The target was shikimate kinase from an Acidobacteriota bacterium, an enzyme of the pathway that supplies aromatic amino acids. Its binding site spanned several helices and loops and mixed nonpolar patches with charged side chains.

Target sequence: MTTTKLYLVGFMAAGKSTLAHALASTLRWNAVDTDALVEERQGASIAEIFATHGEAAFRAAERTALEELAPRQQLVVATGGGLYVDPENRALIDRDGVAIWLDVSLKRIIERLPRDGRRPLAADRVGLERLYEARKSAYRQAHLRLDADAAGPDELVERVHEWLGRQPQTK

Starting binder, an 84-residue minibinder: QKRREEVERAFKDLFEDLARMMAGWSDIFILPAAEMMSYYYEKLVEGKISPEEAARKLKRFIKELPKSRSEEEQDELVERFKSE

Predicted starting complex, target first:
């Protein structure tokens, strides 16, 4: 096996960080989160980056984070939910490693959302469904889809290892 | 029901356009945006707001949302728009 970098893509609350840590542990690699890296490098929260410098600055910071990761090896990268939507970021990821879509149904996403009185309408399907579907078309372009609705982290890790074992070796 | 189908047809392009515009944004905006899209959708179904007014308010909310510096400011923005 010659693959040395895995990128987890998927909608919010899909469990990307949890899976990234589990995979890195079994591969004896490191886990990295792109949102955390952006915040660390910018010295500001993502909300502050948007409020102060706008969307273009955030996208540039995401791109810079990907470029920083490019020479590194043996990583499992949990990506921010919007990162793989950008075709240029997708092209970088697809050349640099393997993209894995952690596919969680909207029903399961909604079950994971807070149910406090602050956001009772977030469970309404109309708005969330539109946002979910807008991102899903990009995630479908990943190299591997993991159906996470019925599978826990241990099973998902096994499926990734099996898939990696079947991949052609490259120099 | 029929009213929900009529509202959905009338606002399909707006919701799709906003969702595509936001698709590359950070996850921090998903829940407040979804909440307000659903809020105005329900007001339209109930006949409590005109289609033109709903579109204007939702577009203004989405324009203001990224100016929020924290989740707390997002919550304040949501409550302000619901009180209008």
């Amino acid at each position: 096996m010659t693959t040395t970098k895995l990128y987890l893509v998927g909608f919010m609350a899909a469990g990307k960080s949890t899976l990234a840590h589990a995979l890195a542990s079994t591969l004896r690699w490191n886990a990295v989160d792109t949102d955390a890296l952006v915040e660390e490098r910018q010295g500001a929260s993502i909300a502050e980056i948007f409020a102060t410098h706008g969307e273009a600055a955030f996208r540039a910071a995401e791109r810079t984070a990907l470029e920083e990761l490019a020479p590194r090896q043996q990583l499992v990268v949990a990506t921010g939910g919007g990162l793989y939507v950008d075709p240029e970021n997708r092209a970088l990821i697809d050349r640099d490693g393997v993209a894995i879509w952690l596919d969680v149904s909207l029903k399961r996403i909604i079950e994971r959302l807070p149910r406090d009185g602050r956001r009772p309408l977030a469970a309404d399907r109309v708005g969330l469904e539109r946002l979910y579907e807008a991102r899903k078309s990009a995630y479908r372009q990943a190299h591997l889809r993991l159906d996470a609705d019925a599978a826990g982290p241990d099973e998902l890790v096994e499926r990734v290892h099996e898939w990696l074992g079947r991949q052609p070796q490259t120099k | 029901q029929k009213r929900r189908e009529e509202v959905e047809r009338a606002f399909k392009d707006l919701f799709e356009d906003l969702a595509r515009m936001m698709a590359g944004w950070s996850d921090i905006f998903i829940l407040p945006a979804a909440e307000m899209m659903s809020y105005y959708y329900e007001k339209l179904v109930e006949g409590k707001i005109s289609p033109e007014e709903a579109a204007r308010k939702l577009k203004r909310f989405i324009k203001e949302l990224p100016k929020s510096r924290s989740e707390e400011e997002q919550d304040e923005l949501v409550e302000r728009f619901k009180s209008e």

One side of the site held the target's Ile46, Ala47, Phe50 and Glu55. The other ran from Asp124 to Arg135, with Met12, Arg59 and Asp86 also lining the site. The binder approached mainly through its first two helices and the loop between them. All structures and binding outcomes were computed from predicted interfaces, not measured. Each design changed binder residues in the incumbent, the best design up to that point.

## Design 1

Arginine 69 to glutamine and glutamine 74 to asparagine left predicted binding essentially unchanged. In a late binder loop, position 69 traded a hydrogen bond to the target's Thr52 for packing against Ala51. Position 74, in helix 4, lost a marginal contact with target Arg119. Both original contacts seemed dispensable, and the starting design remained the incumbent.

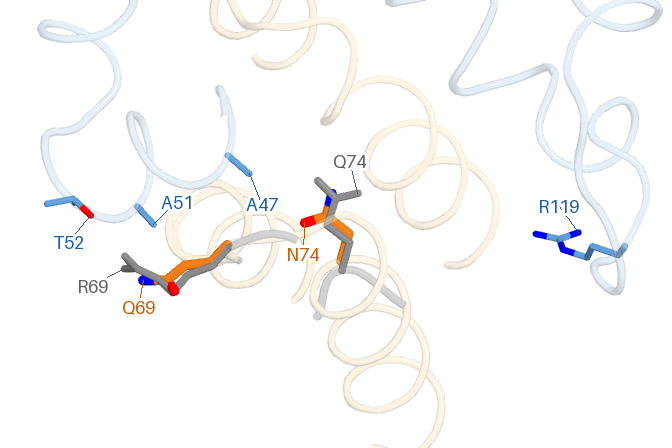
Arginine 69 to glutamine and glutamine 74 to asparagine, with old side chains gray, new ones orange, and target Ala47, Ala51, Thr52 and Arg119 blue. Only one of the repeated predictions is pictured each time, with dashes for its possible hydrogen bonds; only those that persist from model to model count as bonds in the text.

## Design 2

Alanine 23 to leucine, proline 32 to tryptophan and alanine 34 to isoleucine ranked far worse. The original residues had rested against the target's Ala134, Arg119 and Gly127–Leu128, respectively. Enlarging all three may have crowded the interface, but the variant could not be placed reliably, so no particular clash was established. The changes were dropped.

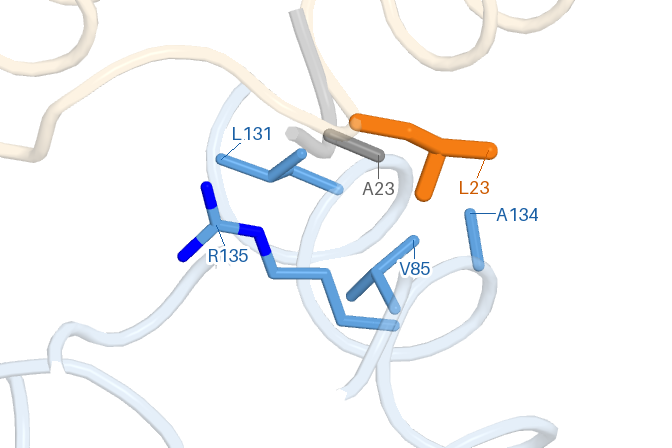
Alanine 23 to leucine, near target Val85, Leu131, Ala134 and Arg135.

## Design 3

With aspartate 27 to glycine and lysine 67 to arginine, the modelled interaction got weaker. Asp27, in binder helix 2, had packed against the target's Met12, hydrogen-bonded to the Gly81 backbone and formed a salt bridge with Arg135. Glycine only grazed Met12. Position 67 remained at the fringe, so the missing carboxylate was the likelier cause. The incumbent stood.

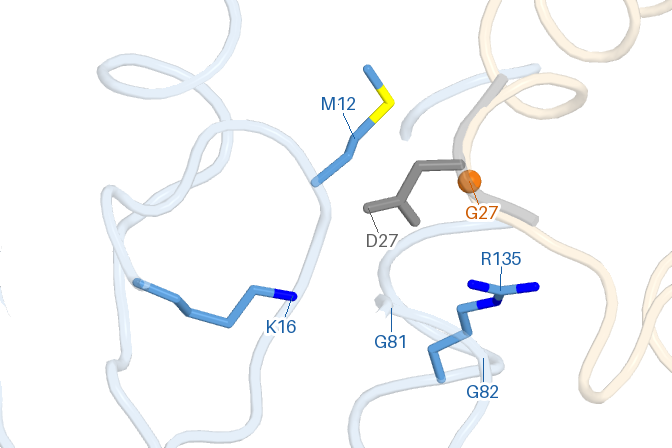
Aspartate 27 to glycine, near target Met12, Gly81 and Arg135.

## Design 4

Phenylalanine 15 to methionine and tyrosine 41 to methionine improved predicted binding. Both aromatic rings had packed on the target's Val126, and Phe15 also on Arg130. Met15 kept only the Val126 contact, while Met41 scarcely reached it. Binder Glu8 lost its salt bridge to Arg130, and binder Lys12 now lay near that like charge. These contacts did not explain the gain, although flexible side chains may have settled more easily here. Both changes were carried forward.

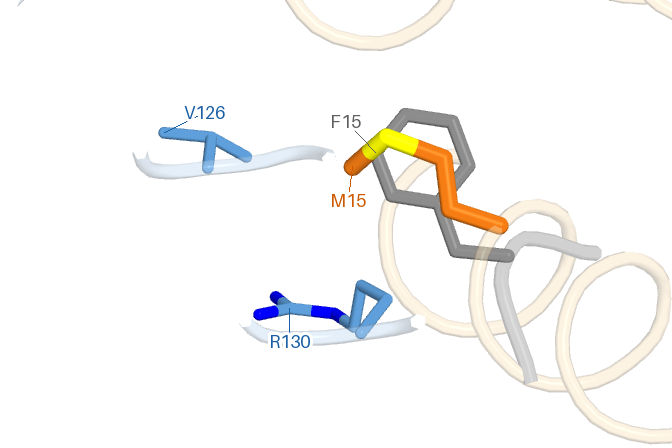
Phenylalanine 15 to methionine, beside target Val126 and Arg130.

## Design 5

Glycine 24 to arginine, tryptophan 25 to methionine and proline 66 to glycine reduced predicted binding. In the binder's first loop, Arg24 added packing on the target's Arg59, Val85 and Asp86 and a salt bridge to Asp86, though it brought a positive charge near Arg59. Met25 lost the tryptophan's packing and hydrogen bond with target Glu55. Gly66 kept the backbone bond to target Ala51. Losing the indole, or the rigidity of proline, may have outweighed the new contacts. None of the changes was kept.

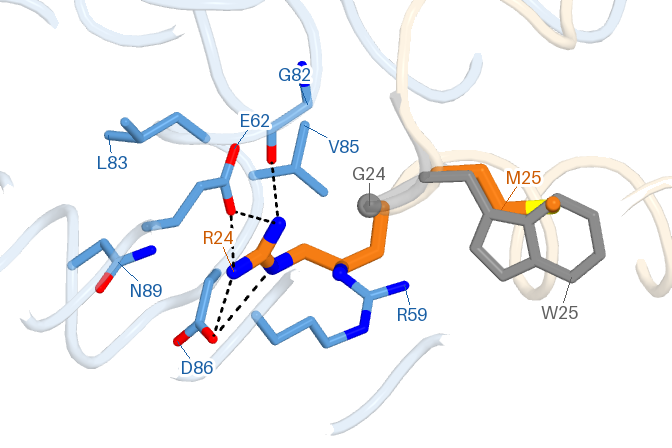
Glycine 24 to arginine and tryptophan 25 to methionine, with target Arg59, Val85 and Asp86 nearby.

## Design 6

Predicted affinity held about level after lysine 12 to phenylalanine and glutamate 71 to proline. In binder helix 1, Phe12 removed the positive charge next to target Arg130 and packed on Val126. Position 71 had no stable target contact in either form. The apparently better chemistry brought no net gain in this pairing, and the incumbent stayed.

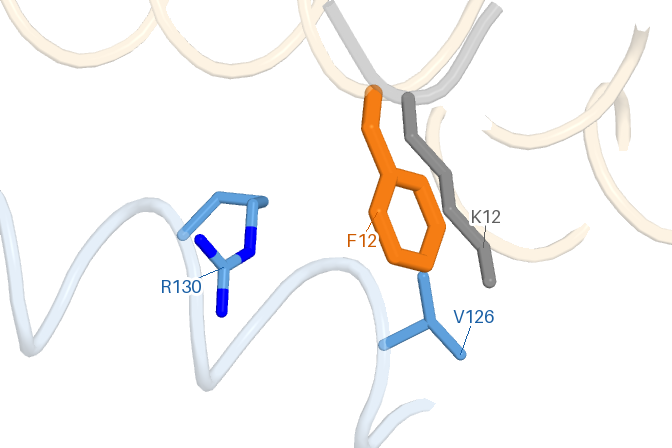
Lysine 12 to phenylalanine, beside target Val126 and Arg130.

## Design 7

Lysine 12 to phenylalanine, glycine 24 to arginine and serine 70 to asparagine made the modelled interaction stronger. Phe12 now packed on both Val126 and Arg130 of the target, and binder Met15 also reached Arg130. Arg24 again lay against Arg59 and Val85 and paired with Asp86, while position 70 only brushed Ala47.

No change was isolated, but the contrast with design 5 suggested that Arg24 suited this spot when binder Trp25 and Pro66 were intact. All three changes entered the incumbent.

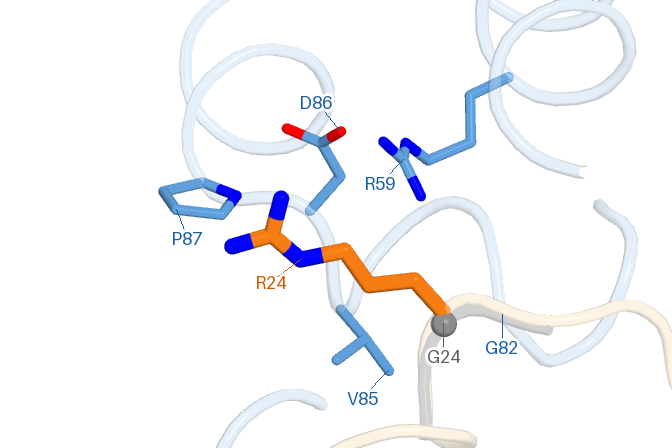
Glycine 24 to arginine, among target Arg59, Val85 and Asp86.

## Design 8

Alanine 19 to valine, tryptophan 25 to methionine and glutamate 71 to proline were together expected to hurt binding. Val19 kept contact with the target's Arg130 but lost Leu131. Met25 retained the backbone bond to target Arg135 but gave up Phe50 and Glu55, while position 71 again made no lasting contact. Methionine has neither the broad face nor the hydrogen-bond donor of an indole, a plausible reason for this second decline. The incumbent was retained.

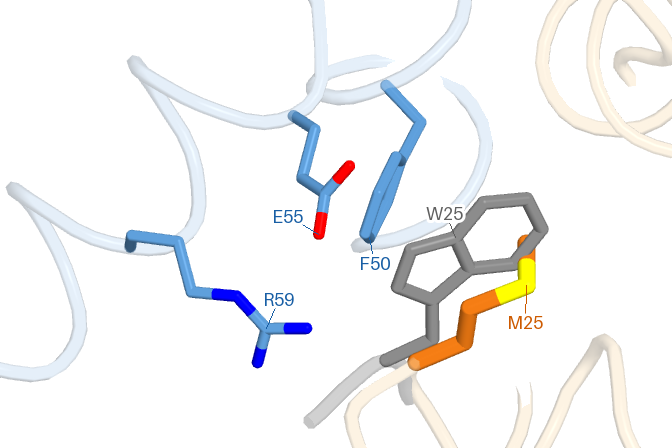
Tryptophan 25 to methionine, near target Phe50, Glu55 and Arg59.

## Design 9

Predicted affinity decreased with tryptophan 25 to threonine and serine 38 to tryptophan. Like methionine, Thr25 lost the target's Phe50 and Glu55. In binder helix 2, the small Ser38 had hydrogen-bonded to the backbone of target Asp124 and Gly127. Trp38 instead packed on Pro120 and Ala123 and bonded to the Ala123 backbone. Either change could have been responsible, and neither was kept.

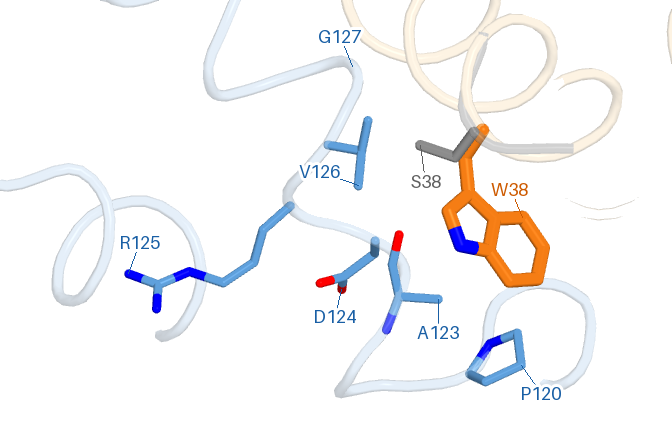
Serine 38 to tryptophan, beside target Pro120, Ala123, Asp124 and Gly127.

## Design 10

After arginine 24 to glutamate and phenylalanine 29 to methionine, predicted binding was greatly reduced. Glu24 gained a salt bridge to the target's Arg59 but lost the one to Asp86 and sat near the negative charges of both Asp86 and Glu55. Binder Trp25 and Asp27 also lost their hydrogen bonds to Glu55 and Gly81. Since Met29 still packed on target Phe50, the charge reversal seemed the likelier cause. The incumbent stood.

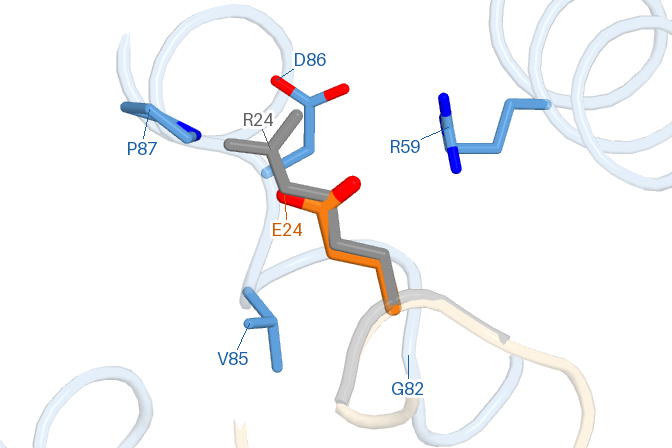
Arginine 24 to glutamate, among target Arg59, Val85 and Asp86.

## Design 11

Arginine 20 to asparagine and isoleucine 28 to valine ranked about level with the incumbent. Position 20 only skimmed the target's Ala134 in either form. The shorter Val28 kept target Ala47 but no longer reached Ile46, suggesting that this contact contributed little. The changes were not adopted.

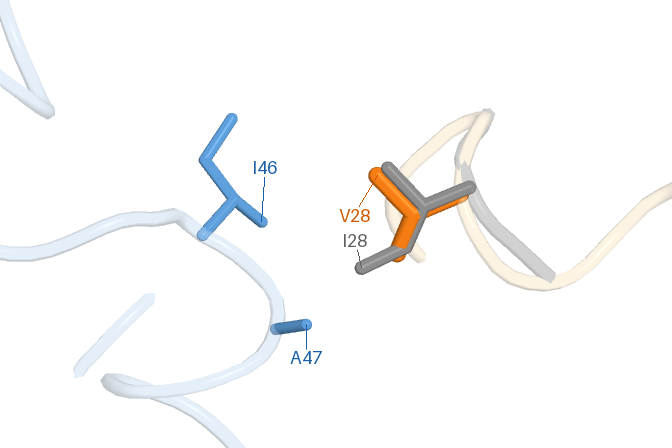
Isoleucine 28 to valine, beside target Ile46 and Ala47.

## Design 12

Serine 26 to histidine, aspartate 27 to lysine and leucine 31 to methionine caused a large drop in predicted affinity. Ser26 had rested on the target's Phe58, and Leu31 had made only light contacts. Lys27 put a positive charge where aspartate had paired with target Arg135, and histidine added bulk next to it. Repulsion and crowding were plausible, but no dependable binding arrangement emerged to confirm either. All three were discarded.

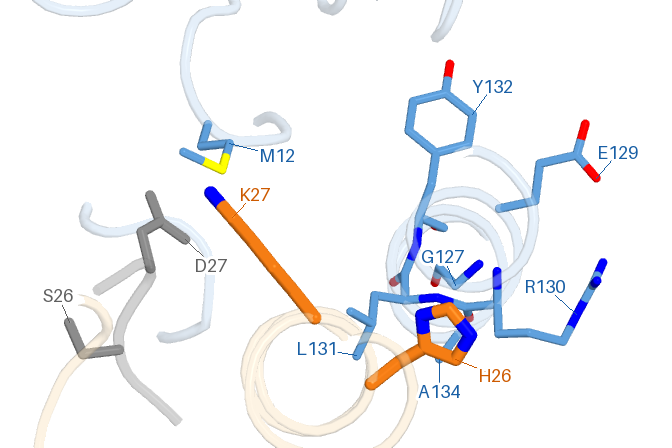
Aspartate 27 to lysine and serine 26 to histidine, overlaid on the incumbent's pose, with target Met12, Arg130 and Leu131.

## Design 13

Lysine 67 to arginine and arginine 69 to lysine made no real difference to the modelled interaction. Both changes preserved charge at the edge of the interface, where contacts around the target's Ala47 and Ala51 stayed faint. This tolerance supported the reading that Asp27 had mattered more in design 3. The incumbent remained.

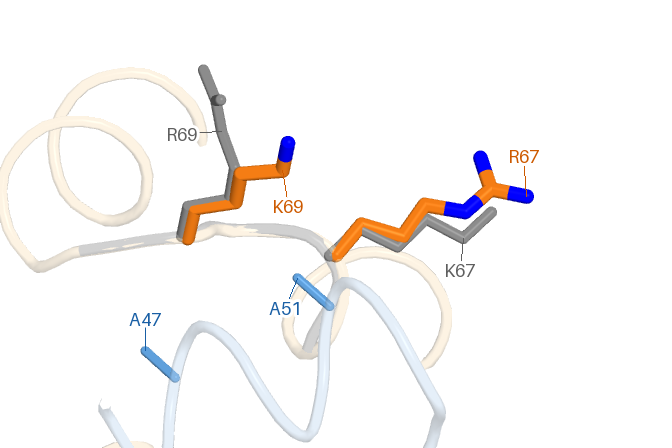
Lysine 67 to arginine and arginine 69 to lysine, near target Ala47 and Ala51.

## Design 14

Glutamate 16 to glutamine and asparagine 70 to tyrosine ranked far worse. The original residues had only grazed the target's Arg130 and Ala47, respectively, and the variant's placement was uncertain. Such slight contacts did not account for so large a loss. Neither change was carried forward.

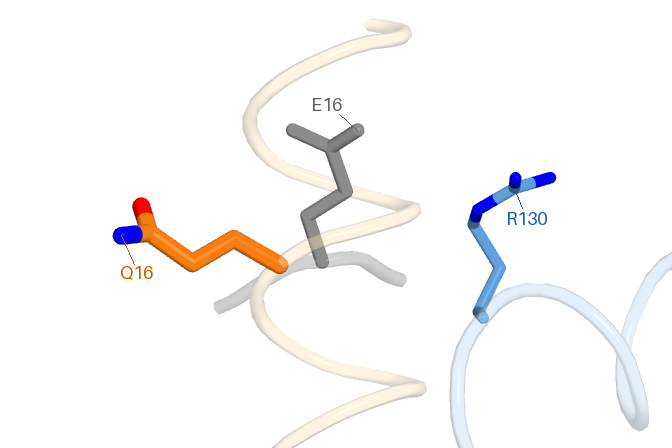
Glutamate 16 to glutamine, overlaid on the incumbent's pose beside target Arg130.

## Design 15

The modelled interaction became much weaker with isoleucine 28 to phenylalanine, phenylalanine 29 to alanine and serine 38 to lysine. Phe28 lost the target's Ile46, as valine had without penalty, and Ala29 no longer reached Phe50. Lys38 gained a salt bridge to target Asp124 but gave up serine's backbone hydrogen bonds. Binder Phe12 and Met15 also left Val126. The new charge pair apparently could not offset these losses, and the incumbent was kept.

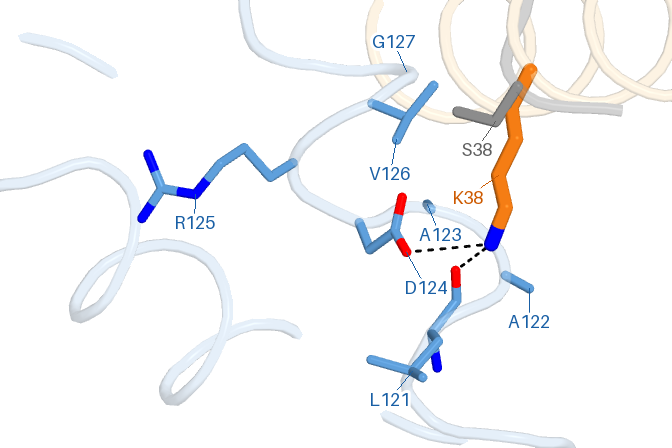
Serine 38 to lysine, beside target Asp124, Val126 and Gly127.

## Overall best design

Design 7 ranked far better than the start and had a confidently predicted interface. It carried Phe12, Met15, Arg24, Met41 and Asn70.

Final sequence: QKRREEVERAFFDLMEDLARMMARWSDIFILPAAEMMSYYMEKLVEGKISPEEAARKLKRFIKELPKSRNEEEQDELVERFKSE

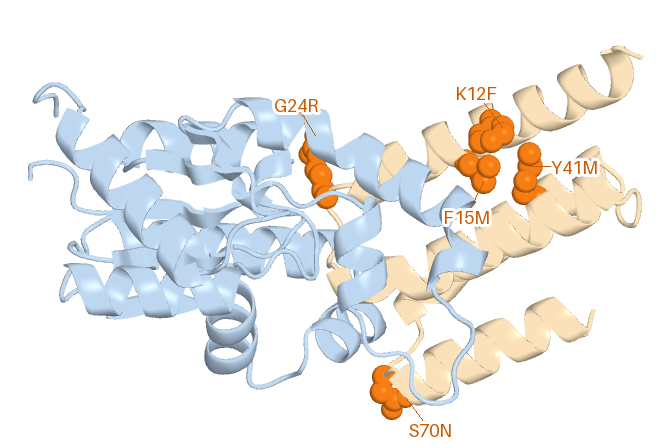
The final complex, with the target pale blue, the binder pale orange and side chains differing from the start as orange spheres.

## What the target wants

The predictions favored an interface centered on binder positions 24 to 30. Arginine at 24 paired with the target's Asp86, tryptophan at 25 engaged Phe50 and Glu55, and aspartate at 27 linked Gly81 and Arg135. Nonpolar side chains at 28 to 30 covered target Ala47, Phe50, Met12 and Leu131. On the other flank, the best design set phenylalanine at 12 and methionine at 15 against target Val126 and Arg130. It kept alanines at 19, 23 and 34, and a serine at 38 bonded to the target backbone. Positions 67, 69 and 74 tolerated conservative or polar changes.

The predictions disfavored designs that replaced Trp25 or Asp27, put a negative charge at 24, shrank 29 to alanine or enlarged the small, close-fitting residues. Because changes always came in groups, these preferences remained inferences, best supported at positions 25 and 27.